# A nanobody against a helix-turn-helix protein

The surface covered by this nanobody was largely helical, with tyrosines and aliphatic side chains bordered by a glutamate and by loop residues. It belonged to a helix-turn-helix type 11 domain-containing protein from an Oscillospiraceae bacterium.

Target sequence: MNGKRIAPKTIVLYVLNVIKLYASAEYPVSQTAICNYLNEIGIPCDRKTVGRNVRYLQEFGYPIVHIPVKGYYLDGEALEKCKNKLVV

Starting nanobody: QVQLQESGGGLVQPGGSLRLSCAASGLNSNLFIMSWYRQAPGKERELVATTLFLFNMAQYADSVKGRFTISRDNAKNTVSLQMNSLKPEDTAVYYCNLRTFGMKTSEDYWGQGTQVTVSS

Numbering runs sequentially along each chain, without an antibody scheme. Every structure and outcome here was predicted, and none was measured. Each candidate carried replacements in the binder and was compared with the parent sequence, the best design up to that point.

## CDR1 and the surface around target Y22 and Y27

The first candidate, N30R/G102Y/S106T, ranked higher and became the parent sequence. Binder N30 had rested against target Y22, whereas the longer arginine lay against target Y27. Positions 102 and 106 stayed peripheral, but binder M103 gained a hydrogen bond between its backbone and that of target A33. Either change could have contributed.

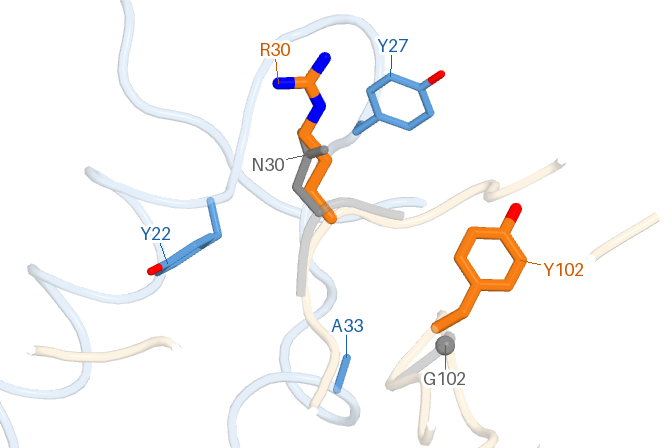
N30R and G102Y near target Y22, Y27 and A33, with old side chains in gray, new ones in orange and target residues in blue. These views use one predicted model apiece and draw its polar contacts as dashes; the text counts only contacts that most of the models share.

S29L/R30I was a predicted loss. Isoleucine only grazed target Y27, where arginine had packed, and the new leucine added only glancing contacts. Binder N28 gained a hydrogen bond to target Y27, but binder F53 lost its backbone hydrogen bond to target Y22, apparently a poor trade.

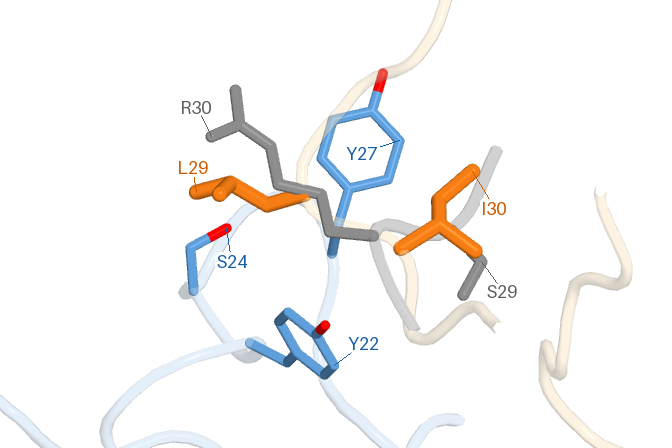
R30I and S29L beside target Y22, S24 and Y27.

With L31N/F53I, predicted affinity was far lower. Binder L31 had sat against target V18, A33 and Y37, and binder F53 against target Y22. The candidate could not be placed reliably, so we can only infer that a polar amide suited the leucine's hydrophobic patch poorly.

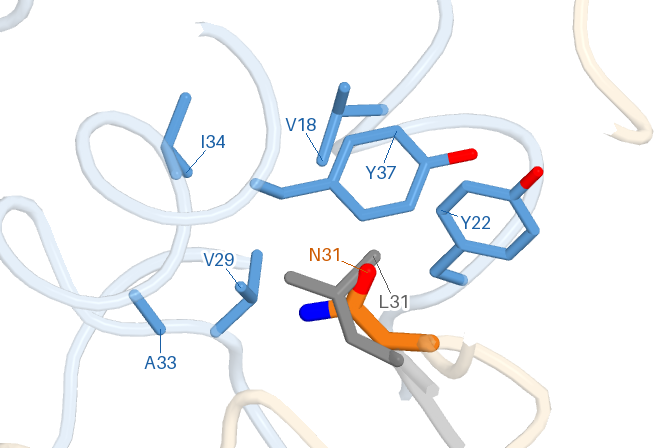
L31N among target V18, Y22, V29, A33 and Y37.

L27I/L31G/T106E ranked far lower, again without a dependable binding geometry. Binder positions 27 and 106 had been marginal, which casts suspicion on glycine: it left no side chain to cover target V18, A33 and Y37.

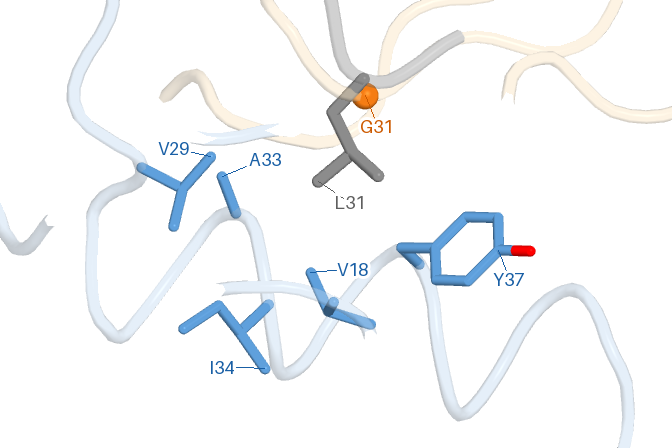
L31G laid onto the parent's pose, with target V18, V29, A33 and Y37.

## CDR2, CDR3 and the helical face

F53E/M103R was predicted to stabilize the complex, and both replacements were carried forward. Glutamate gave up the packing and hydrogen bond with target Y22, while arginine kept methionine's backbone hydrogen bonds to target S30 and A33. Elsewhere, binder F55 settled against target M1, I41 and I43, which may have outweighed the loss.

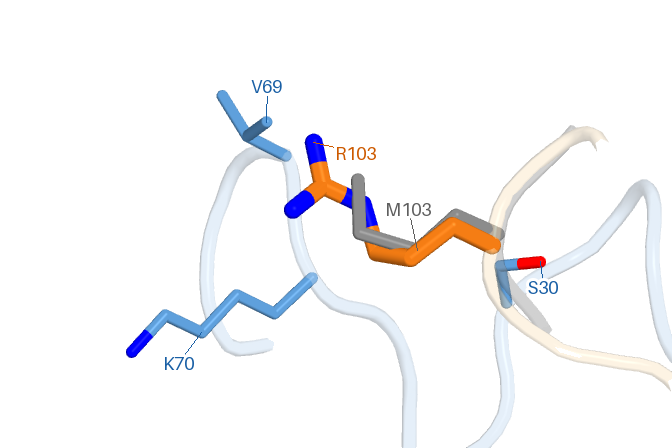
M103R beside target S30, V69 and K70.

L54F/F101H was expected to hurt greatly. At binder position 54, phenylalanine reached target L21 and Y22 but lost V18, suggesting that the ring could not sit where leucine had. Histidine at 101 exchanged packing against target E40 for a hydrogen bond, and binder F55 left target M1. The costs of the two replacements could not be separated.

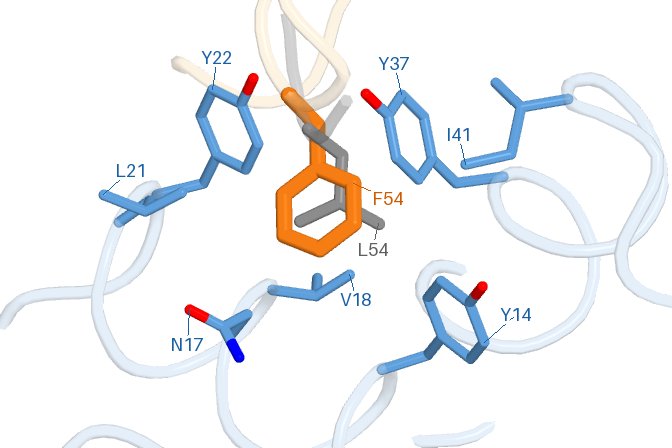
L54F among target Y14, N17, V18, L21, Y22 and Y37.

E53W/F101Q/K104L brought a large predicted loss, and the nanobody adopted a different pose. Binder F101 had spanned target A33, N36, Y37 and E40, whereas glutamine lay by target N17 and L21, hydrogen bonding to N17. The other new side chains made little contact. Removing the ring may have released an anchor for CDR3.

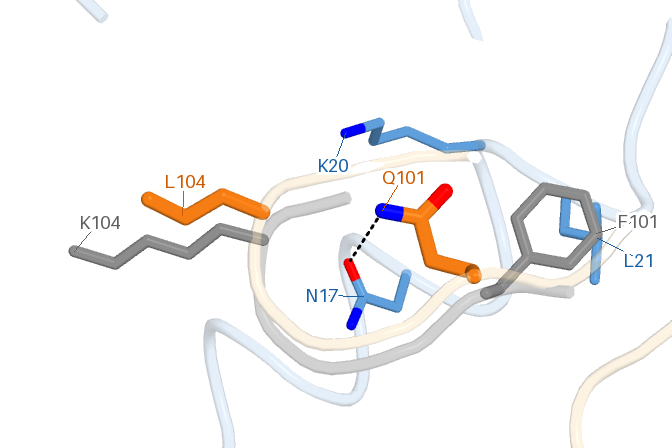
F101Q and K104L near target N17, K20 and L21, with the old binder laid onto the new pose.

F55L/Y102L gave a predicted gain and became the parent sequence. Leucine at 55 kept target M1, Y14 and I41 while letting go of I43, and position 102 remained peripheral. Binder R30 gained a hydrogen bond to the backbone of target L21, and binder M57 met target M1. Binder R103 packed against target S30 but lost its backbone bond to A33. Perhaps the smaller side chains let the loops settle more closely.

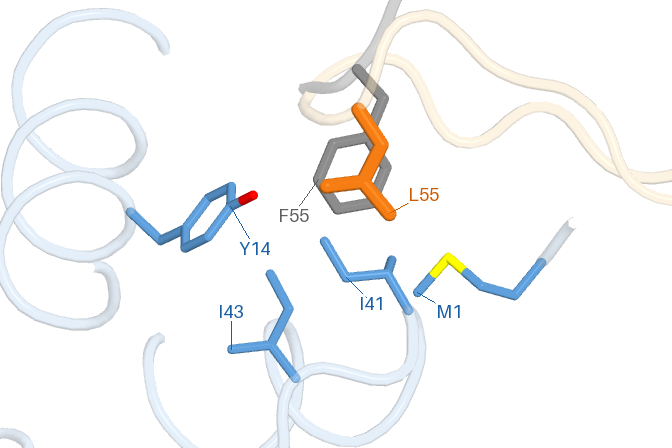
F55L beside target M1, Y14, I41 and I43.

## The surface around target Y14, Y37 and I41

I33L/L54V ranked lower. Leucine at 33 added target I41, and valine reached the same target residues as L54 had. The losses lay farther away: binder R30 parted from target L21 and Y22, and binder F101 from target A33. The shorter valine may have shifted the binder's seating.

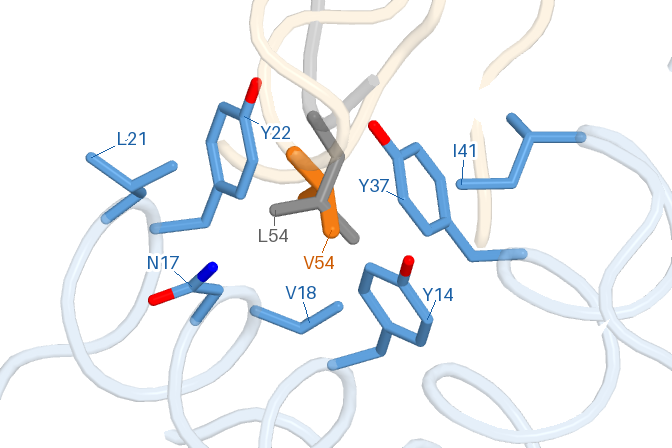
L54V among target Y14, N17, V18, Y37 and I41.

L54V/L55N was predicted to destabilize the complex. Valine lost target V18 and I41, and asparagine lost target M1 and I41. New hydrogen bonds to target N17 and Y14 apparently did not repay that hydrophobic contact, and binder R30 again lost its hold on target L21 and Y22.

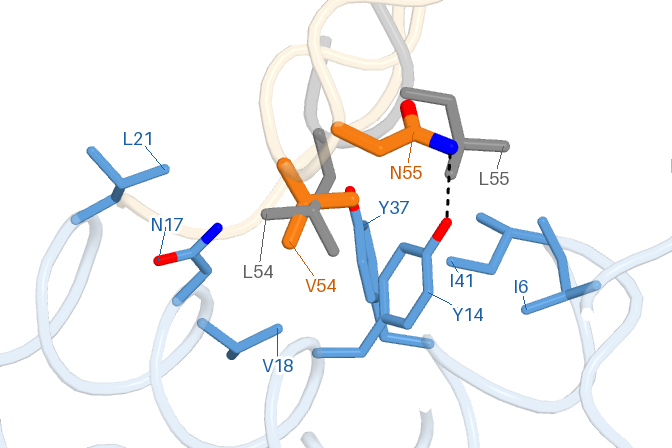
L54V and L55N with target Y14, N17, V18 and I41.

F32N/I33L/L52I left predicted affinity about the same, so the parent sequence stayed. Asparagine only brushed target Y37, leucine added target I41 to its contacts with Y37 and E40, and isoleucine at 52 kept target I41. These aliphatic swaps preserved size and hydrophobicity, which probably explains the tolerance.

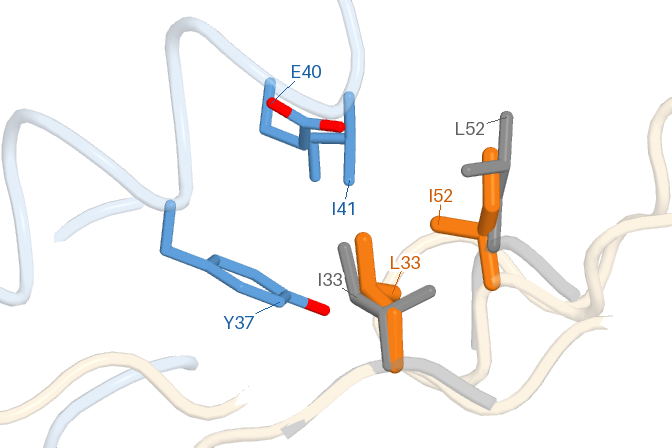
I33L and L52I against target Y37, E40 and I41.

## The patch around target V18 and A33, and its neighbours

For L31Y/L55N/L102F, predicted affinity was much lower, and no trustworthy pose emerged. Binder L31 had been surrounded by target V18, Y22, V29, A33 and Y37, where tyrosine may have been too bulky. Asparagine at 55 also replaced a hydrophobic partner of target M1, Y14 and I41, so the cause remained uncertain.

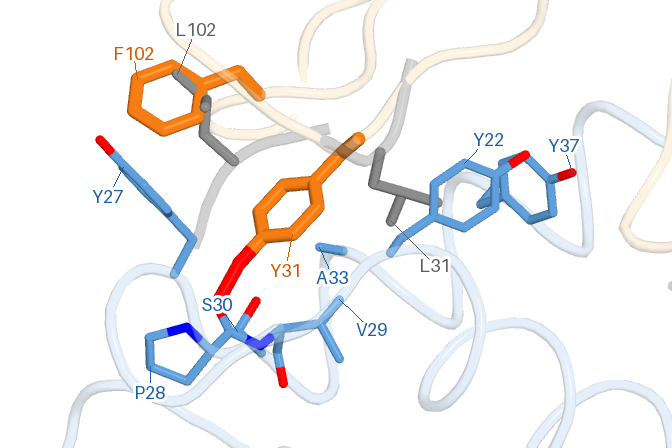
L31Y and L102F near target Y22, V29, S30, A33 and Y37.

L55F/F101L/L102Y ranked far lower. Two replacements restored earlier residues, leaving leucine at 101 as the novelty. It lost target A33, and the backbone hydrogen bond of binder R103 moved from target S30 to N36. In CDR2, F55 held only target Y14, and L54 lost target V18. The ring at 101 may have helped keep both loops in register.

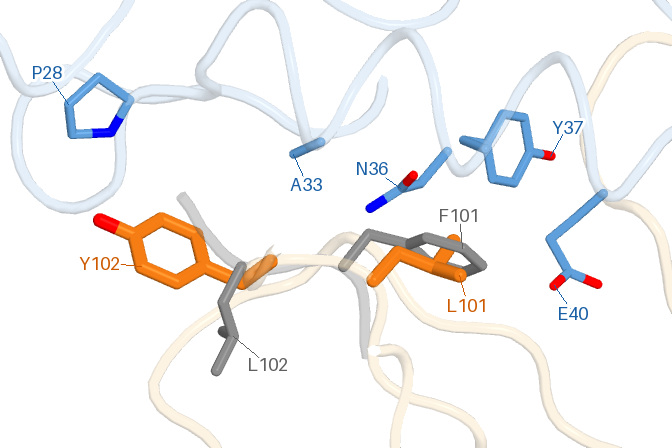
F101L and L102Y with target A33, N36, Y37 and E40.

L54V/T105V was expected to hurt. Binder position 105 had no consistent target contact before or after, making valine at 54 the likelier cause. It lost target N17, and binder R30 lost its hydrogen bond to target L21, as in every candidate carrying this valine.

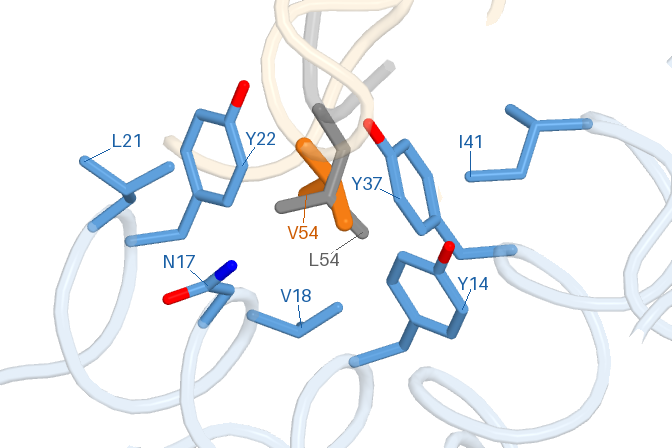
L54V facing target Y14, N17, V18, L21 and Y37.

I33L/L52I ranked about level with the parent sequence and was not kept. Position 33 again added target I41, and position 52 retained it. The extra contact brought no evident benefit, and leaving out F32N made little difference.

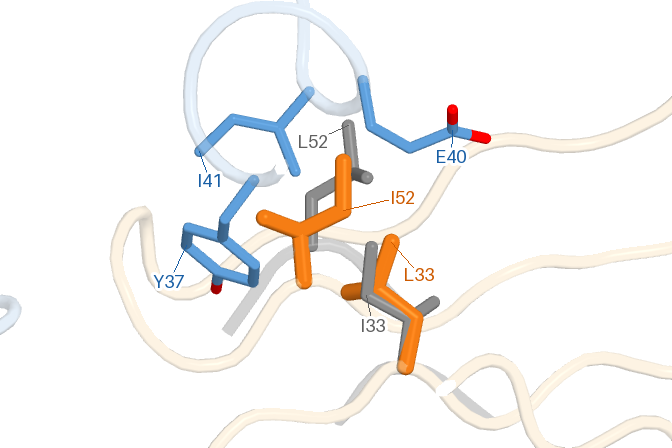
I33L and L52I beside target Y37, E40 and I41.

L27M/L31I/I33P was a large predicted loss, with no reliable placement on the target. Proline may have distorted CDR1 where I33 had met target Y37 and E40. Isoleucine, which branches nearer the backbone than leucine, may also have fitted poorly at 31.

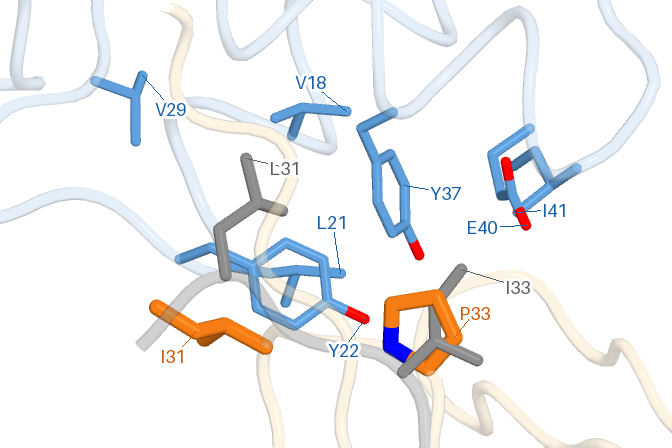
L31I and I33P laid onto the parent's pose, with target V18, Y22, Y37 and E40.

## The whole interface

The best design came from the F55L/Y102L candidate. It carried N30R/F53E/F55L/G102L/M103R/S106T relative to the start, ranked far higher than that starting nanobody, and had a confidently predicted interface.

Final sequence: QVQLQESGGGLVQPGGSLRLSCAASGLNSRLFIMSWYRQAPGKERELVATTLELLNMAQYADSVKGRFTISRDNAKNTVSLQMNSLKPEDTAVYYCNLRTFLRKTTEDYWGQGTQVTVSS

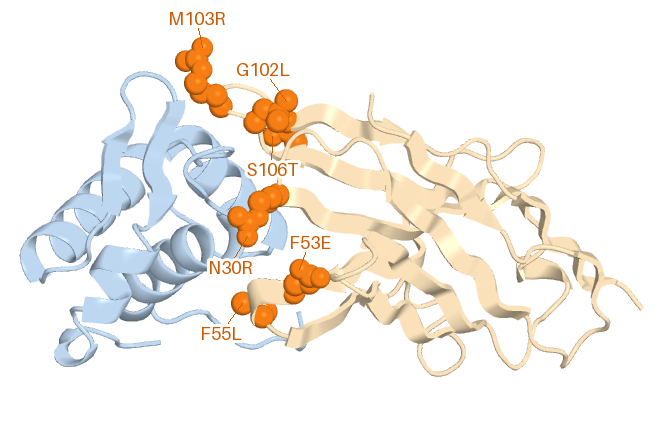
The final complex, with the target in pale blue, the binder in pale orange and side chains that differ from the start as orange spheres.

What did this target want from a binder? The predictions favored a hydrophobic core of binder L31 against target V18, Y22, V29, A33 and Y37, binder L54 against target Y14, N17, V18, Y37 and I41, and binder F101 across target A33, N36, Y37 and E40. Every candidate that altered one of these ranked lower, although each carried other replacements too.

Around that core, they favored leucine at binder position 55 and accepted leucine or isoleucine at 33 and 52. Arginines lined the rim: binder R30 bonded to the backbone of target L21, binder R99, never varied, formed a salt bridge with target E40, and binder R103 lay against target S30, V69 and K70.

The predictions argued against reshaping L31, shortening or enlarging L54, replacing the phenyl ring at 101, or putting asparagine at 55 or proline at 33. On this surface, candidates that traded core packing for new hydrogen bonds ranked lower.